# Side-chain substitutions in a nanobody designed against a phosphopantetheinyl transferase

The starting design is a nanobody modelled against a helical surface and neighbouring strand of the phosphopantetheinyl transferase from Gemmatimonas aurantiaca. All structures and binding outcomes here are computational predictions, not experimental measurements.

Target: MHTLATLPRTLSPGHAHLYIVVIADWLPVALDVLQATISAEEQTRMRRFRQHADQERFLVAHGTLRLLLGRHLDREPVRLAFRTGARGKPWIATDTIGDAITEPPLHFNLAHAGGVVVIGIAERPLGVDVEMVPATTTAPDPGPAFDLTQQWVRHEALQKATGLGLGAEILEPQTLDATEASPPLRVVDISLASNLDPARPEQTYAASVAMDASLTTVCTFRLVALSHHP

Starting nanobody: QVQLVESGGGLVQAGGTLKLSCAASGSISSIYFEAWYRQAPGKQRELVASIFENGRTIYADSVKGRFTISKDNAENTLYLRMNSLKPEDTAVYYCKAIVQYGDTYRAYWGQGTQVTVSS

The predicted pose of the binder on its target:
Amino acid sequence: MHTLATLPRTLSPGHAHLYIVVIADWLPVALDVLQATISAEEQTRMRRFRQHADQERFLVAHGTLRLLLGRHLDREPVRLAFRTGARGKPWIATDTIGDAITEPPLHFNLAHAGGVVVIGIAERPLGVDVEMVPATTTAPDPGPAFDLTQQWVRHEALQKATGLGLGAEILEPQTLDATEASPPLRVVDISLASNLDPARPEQTYAASVAMDASLTTVCTFRLVALSHHP
Amino acid sequence: QVQLVESGGGLVQAGGTLKLSCAASGSISSIYFEAWYRQAPGKQRELVASIFENGRTIYADSVKGRFTISKDNAENTLYLRMNSLKPEDTAVYYCKAIVQYGDTYRAYWGQGTQVTVSS
């Protein structure tokens, strides 16, 4: 388990960092910090959810994302500006000279299922996905629910990873190099503990990261809030 | 290594129907994922419909019930049947494929076909 204080300060070249965030680890001790971390627009979006659990997931997911990105970029989390890519995938506006769209220094992607959030951060394109594995009542064949869920998660991770490089390419659709344009991608399945979320002690998860094949290493961290207990 | 060529676009009146095709050629190993995207002038490219190798489909909310994605594996061709077309469907339509080569994947895009829906 890691706190923000104990995390590595920088991304090593060729590494992707995956952060596992359990909502139950954060809400009891970090609500005020998370609320102060998300933007006014995000607070408005959060209030639109009818279910309290959806509001909590949104707060933890976006709050921890901002804390992590702010750390990596050496910027105040609340002041990070996000832009939407061609597939609706968010990315950070990092142009310090003006409003011009530039390639970001970091790539990130976020997914959640139940009480679990997965955040991927790297210097090359990536996508992450996580899903709750449905309970099975009968299975004459081994593990079909997990295998189907894992396959779905790989699809979603790949789809998310391929959206990162398309903003400028979409605006210039006549480049023939774009028809070969994706770099090679690698998919890595991520093992998540079955007891990860105390609110769902028997729930299993399938997770994957898809990433630029130049990324050779996936480093996984379970990120916890600072304790409020003296 | 893979080329995607869209066809079937054109000018149609609102309420009309079009069928788009995307022919795939080249070194086609294993098609993992296929989709249609569209981009209206001054807007970002958006997902319209997708189909996975297991046959599952996903549609954008704006096209559900009007558009149908399908494929012909024998012809390596992806289709989008568009019914009840609206002026807001006006865009360049692009096909996308993710192809698996051993342990890696590559994404390919077509050059697009124009769809214009007049009122």

Numbering is sequential along each chain, not by an antibody scheme; numbers above 119 always belong to the target, and every substitution is in the binder.

In CDR1, Tyr32 and Phe33 rest on target Leu158 and Gln159, respectively. In CDR2, Phe52 covers Trp152 and His155, Ile58 touches Trp152, and Glu53 hydrogen-bonds to Gln151. CDR3 bonds to Thr162 through Lys96, meets Leu158 through Ile98 and Tyr105, and pairs its backbone with Leu185 and Ser182. Each trial modifies the running best, initially this design, and is compared with it.

## Trial 1. Positions 98, 106 and 108

Changing isoleucine 98 to tyrosine, arginine 106 to leucine and tyrosine 108 to phenylalanine is expected to weaken binding. These CDR3 residues originally meet target Leu158, Pro184 and, marginally, Glu180. The variant cannot be placed reliably, so although tyrosine might crowd Leu158, no single substitution can be blamed.

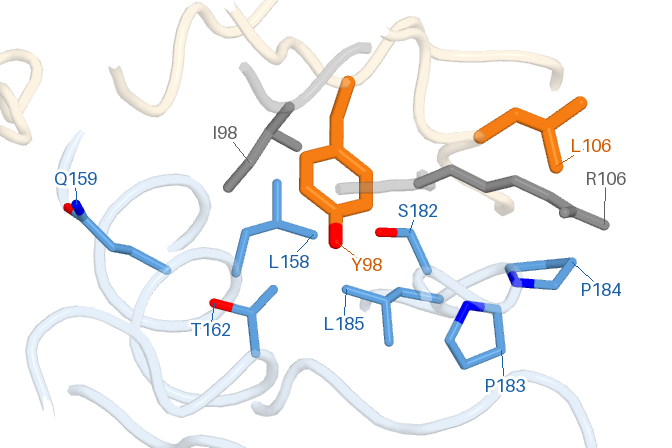
Isoleucine 98 to tyrosine and arginine 106 to leucine near target Leu158 and Pro184, with old side chains gray, new ones orange and target residues blue. These views use one predicted model apiece and draw its polar contacts as dashes; the discussion ignores those that don't recur across predictions.

## Trial 2. Position 105

Predicted affinity after changing tyrosine 105 to lysine stands below that of the running best. The tyrosine lies against target Leu158 and Val187, while its backbone pairs with Leu185. The new pose is uncertain, but a flexible, charged chain is plausibly a poor cover for these hydrophobic residues.

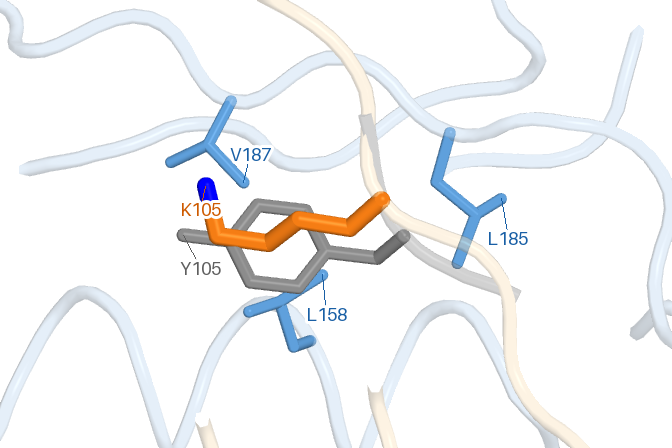
Tyrosine 105 to lysine near target Leu158, Leu185 and Val187.

## Trial 3. Positions 56, 58 and 98

With arginine 56 to tryptophan, isoleucine 58 to valine and isoleucine 98 to methionine, predicted affinity stays about the same. Val58 keeps the contact with target Trp152, and Met98 that with Leu158, suggesting that both sites accept other aliphatic-like chains. Trp56 reaches Leu148 and Trp152, where arginine had no stable partner, yet the combination brings no net gain and is set aside.

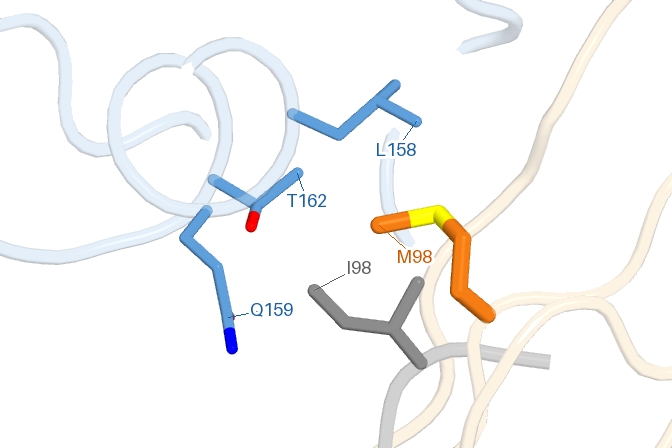
Isoleucine 98 to methionine near target Leu158, Gln159 and Thr162.

## Trial 4. Positions 104 and 105

Modelling places the pair threonine 104 to valine and tyrosine 105 to isoleucine below the running best. Thr104 only grazes target Leu185, whereas Tyr105 spans Leu158 and Val187. No dependable pose emerges; isoleucine may lack the ring's reach, but the two effects cannot be separated.

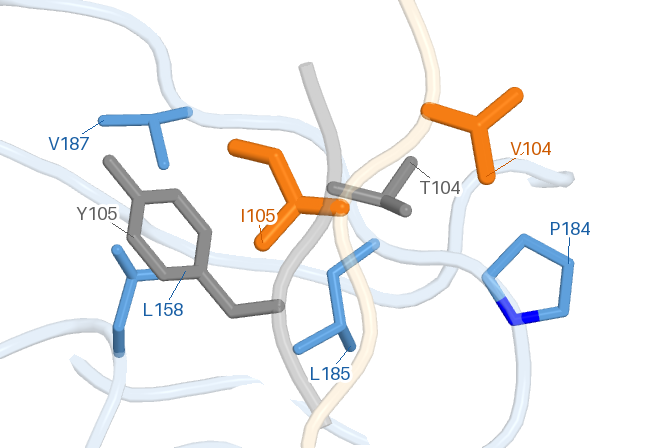
Threonine 104 to valine and tyrosine 105 to isoleucine near target Leu158, Pro184, Leu185 and Val187.

## Trial 5. Position 104

For threonine 104 to alanine, the computed change in binding is a decrease. The pose becomes uncertain, which threonine's faint contact with target Leu185 hardly explains. A β-branched residue may help keep this part of CDR3 extended.

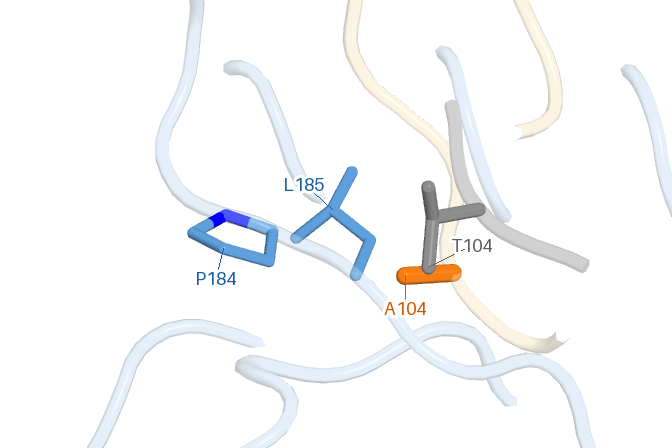
Threonine 104 to alanine near target Pro184 and Leu185.

## Trial 6. Positions 54 and 105

Changing asparagine 54 to aspartate and tyrosine 105 to histidine is expected to reduce affinity. The first adds charge at a residue that brushes target Gln151; the second offers Leu158 and Val187 a smaller, more polar ring. Either could be responsible, and the model finds no trustworthy placement.

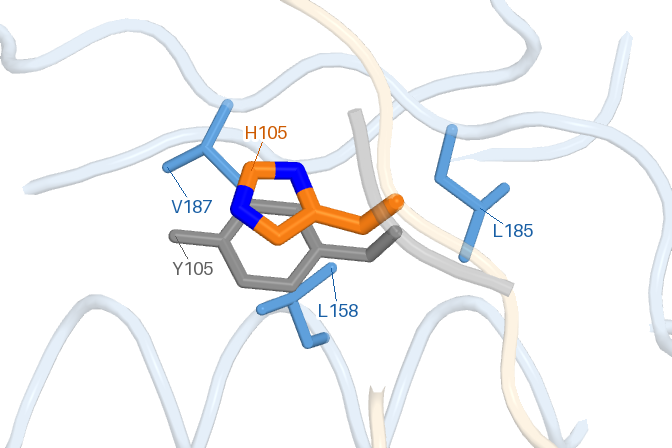
Tyrosine 105 to histidine near target Leu158, Leu185 and Val187.

## Trial 7. Position 56

After arginine 56 to serine, predicted affinity stands roughly level with that of the running best. Neither side chain holds a lasting target contact, so the arginine appears dispensable. The starting design nevertheless remains the running best.

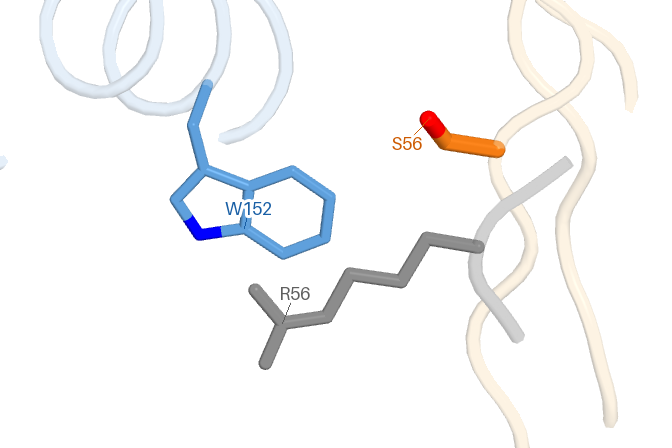
Arginine 56 to serine near target Trp152.

## Trial 8. Positions 32 and 56

With tyrosine 32 to tryptophan and arginine 56 to glycine, predicted affinity goes down. Tyr32 rests on target Leu158, Arg56 has no regular partner, and the variant's pose is unresolved. The larger ring may fit poorly in this setting, or glycine may loosen CDR2.

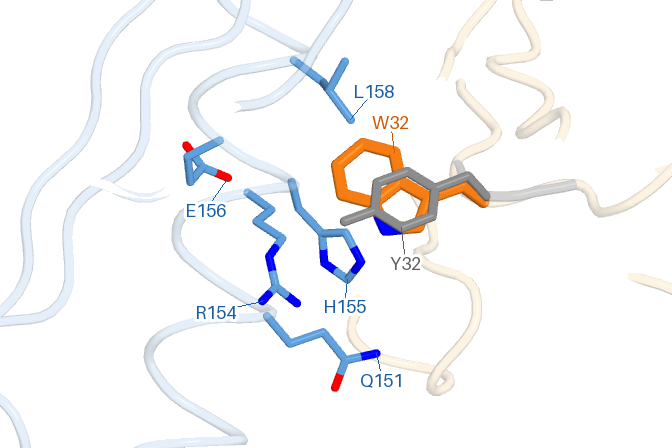
Tyrosine 32 to tryptophan, with the variant laid onto the earlier design's pose, near target Gln151, Arg154, His155 and Leu158.

## Trial 9. Positions 107 and 108

Modelling puts alanine 107 to glutamate, combined with tyrosine 108 to phenylalanine, about level with the running best. Glu107 preserves the backbone bonds to target Ser182 and adds a hydrogen bond to Thr162. The pose shifts, Phe108 meets Ala181, and Arg56 bonds to the Leu148 backbone. The cost of desolvating glutamate may offset these additions, and neither substitution is kept.

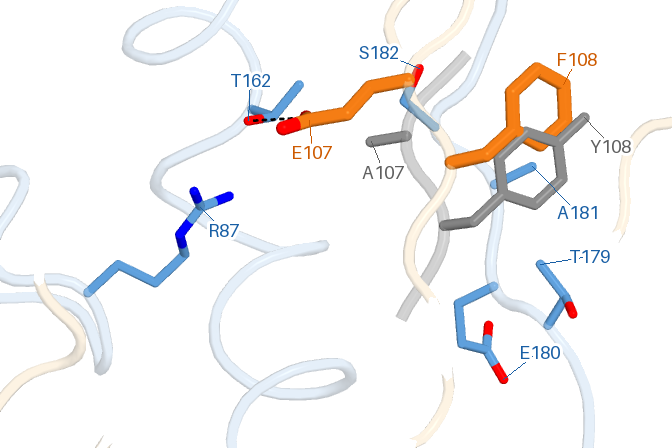
Alanine 107 to glutamate and tyrosine 108 to phenylalanine near target Thr162, Glu180, Ala181 and Ser182.

## Trial 10. Positions 56 and 106

For arginine 56 to aspartate with arginine 106 to glutamine, the computed change in binding is an increase. Gln106 exchanges arginine's contact with target Pro184 for one with Pro183 and hydrogen-bonds to the Ser182 backbone, an interaction well suited to an amide. Asp56 has no steady partner, although the altered charge could matter. Both are carried forward.

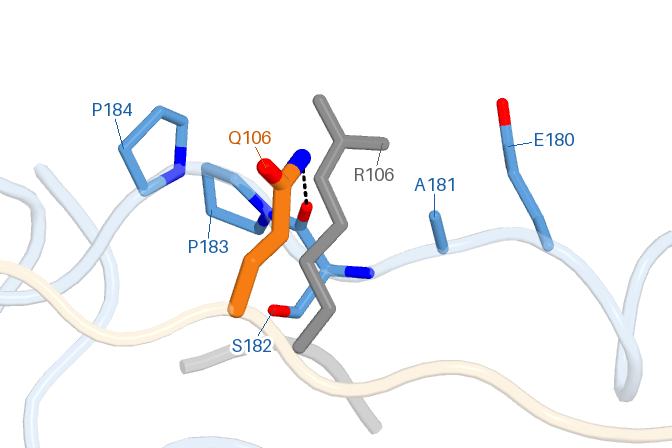
Arginine 106 to glutamine near target Ser182, Pro183 and Pro184.

## Trial 11. Position 28

Changing isoleucine 28 to threonine is expected to strengthen binding greatly. Neither residue makes a persistent target contact. Elsewhere, Phe33 gains target Leu158 and Ser50 bonds to Gln159, while Gln106 leaves Pro183. The effect is presumably indirect, perhaps through the conformation of CDR1, and Thr28 joins the running best.

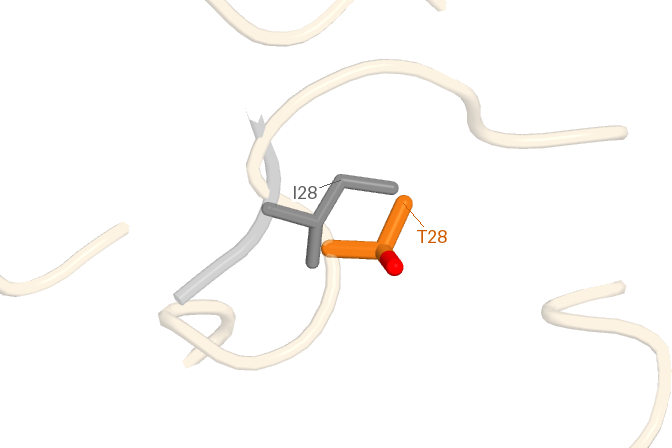
Isoleucine 28 to threonine, with the old binder laid onto the new pose and no target residue close enough to draw.

## Trial 12. Positions 32, 33, 104 and 107

After tyrosine 32 to tryptophan, phenylalanine 33 to tyrosine, threonine 104 to isoleucine and alanine 107 to isoleucine, predicted affinity stands above that of the running best. The pose shifts. Trp32 lies against target Gln151, Arg154 and His155, giving up Leu158 and a hydrogen bond to His155. Tyr33, which brings a hydroxyl, now bonds to that histidine but leaves Leu158 and Gln159.

Ile107 moves from Thr162 to Leu158 while retaining the Ser182 bonds, and the β-branched Ile104 reaches Pro184 and Arg186. Lys96 switches from Thr162 to His155, Asp56 meets Leu148, and Ser50 loses its bond to Gln159. Added hydrophobic coverage may explain the gain, but credit belongs to the set, which is kept. Trp32, part of the weaker prediction in trial 8, is evidently acceptable in this company.

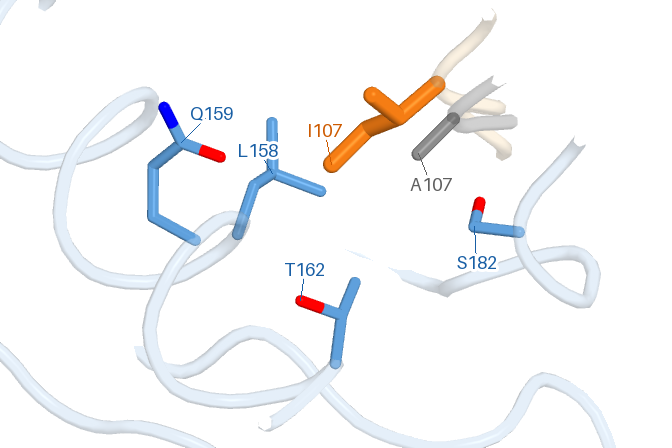
Alanine 107 to isoleucine near target Leu158, Gln159, Thr162 and Ser182.

## Trial 13. Positions 56, 58 and 101

With aspartate 56 to valine, isoleucine 58 to asparagine and tyrosine 101 to arginine, predicted affinity goes up. Valine replaces a charge against target Leu148, plausibly a better match in this pose. Asn58 relinquishes Trp152, and position 101 has no stable contact before or after. Elsewhere, Phe52 regains His155 and Asn54 bonds to Gln151, which Trp32 leaves. All three are carried forward, their separate contributions unknown.

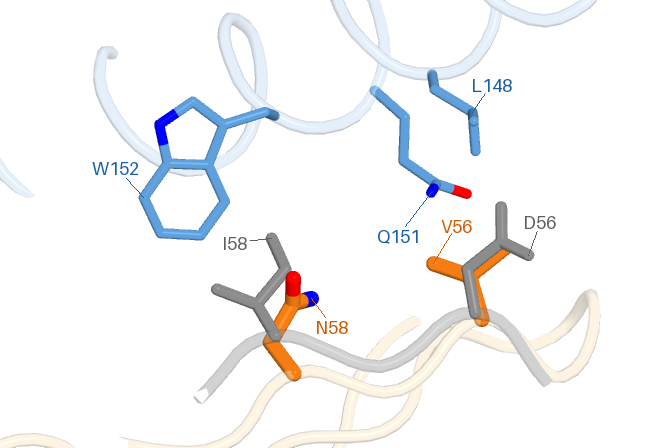
Aspartate 56 to valine and isoleucine 58 to asparagine near target Leu148, Gln151 and Trp152.

## Trial 14. Position 105

Modelling places tyrosine 105 to glutamine far below the running best. Glutamine still touches target Leu158 and Val187 and pairs with Leu185. However, Asp103 loses its backbone bond to Val187, and Ile104 loses Arg186. The ring therefore seems to brace the neighbouring strand pairing as well as cover hydrophobic surface.

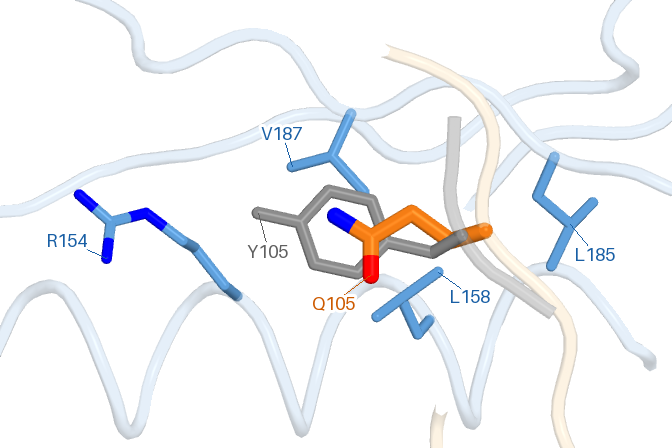
Tyrosine 105 to glutamine near target Arg154, Leu158, Leu185 and Val187.

## Trial 15. Positions 33 and 105

For tyrosine 33 to aspartate with tyrosine 105 to alanine, the computed change in binding is a large decrease. Asp33 keeps the hydrogen bond to target His155 without the ring's packing, and Phe52 also loses that histidine. Ala105 retains Leu158 and the Leu185 pairing but falls short of Val187. New contacts from binder Tyr37, Leu47 and Trp109 apparently cannot compensate for removing both rings.

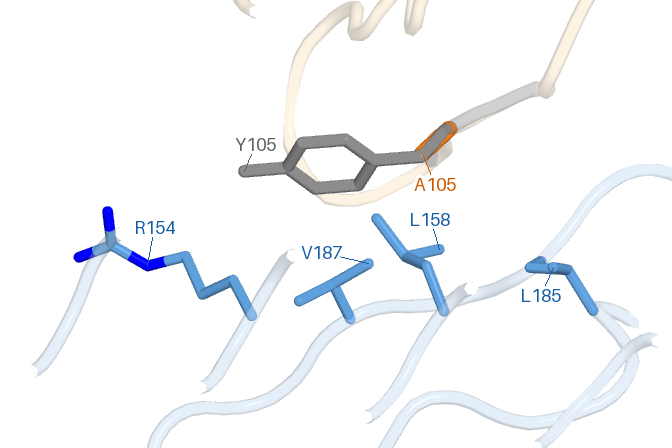
Tyrosine 105 to alanine near target Arg154, Leu158, Leu185 and Val187.

## What the predictions favor

The best design overall is that of trial 13, incorporating the substitutions of trials 10 to 13. It has a confidently modelled interface and is predicted to bind far better than the start.

Final nanobody: QVQLVESGGGLVQAGGTLKLSCAASGSTSSIWYEAWYRQAPGKQRELVASIFENGVTNYADSVKGRFTISKDNAENTLYLRMNSLKPEDTAVYYCKAIVQRGDIYQIYWGQGTQVTVSS

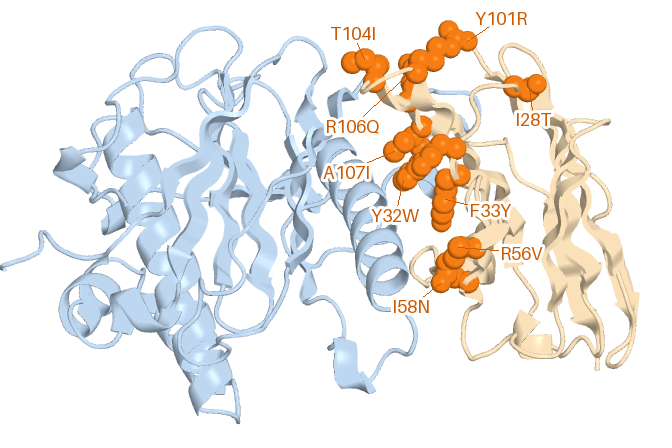
The whole final complex, with the target pale blue, the binder pale orange and side chains that differ from the start as orange spheres.

The predictions favor an extended CDR3 whose backbone pairs with target Ser182, Leu185 and Val187. Binder Tyr105 is the clearest requirement, since every variant replacing it is predicted to fare worse. Hydrophobic chains at 98 and 107 join it around Leu158, Ile104 and the salt-bridging Asp103 engage Arg186, and Gln106 offers an amide to the Ser182 backbone.

On the target helix, the predictions favor aromatic residues at binder positions 32, 33 and 52 around His155, with hydrogen bonds from Tyr33, Asn54 and Lys96 and a small hydrophobic residue at 56 against Leu148. Most of these preferences rest on combined substitutions, whereas threonine at 28 is supported on its own, despite lying outside the interface. The predictions argue against charged, polar or short replacements for Tyr105, against trimming position 104 to alanine, and against assuming that added contacts alone improve binding.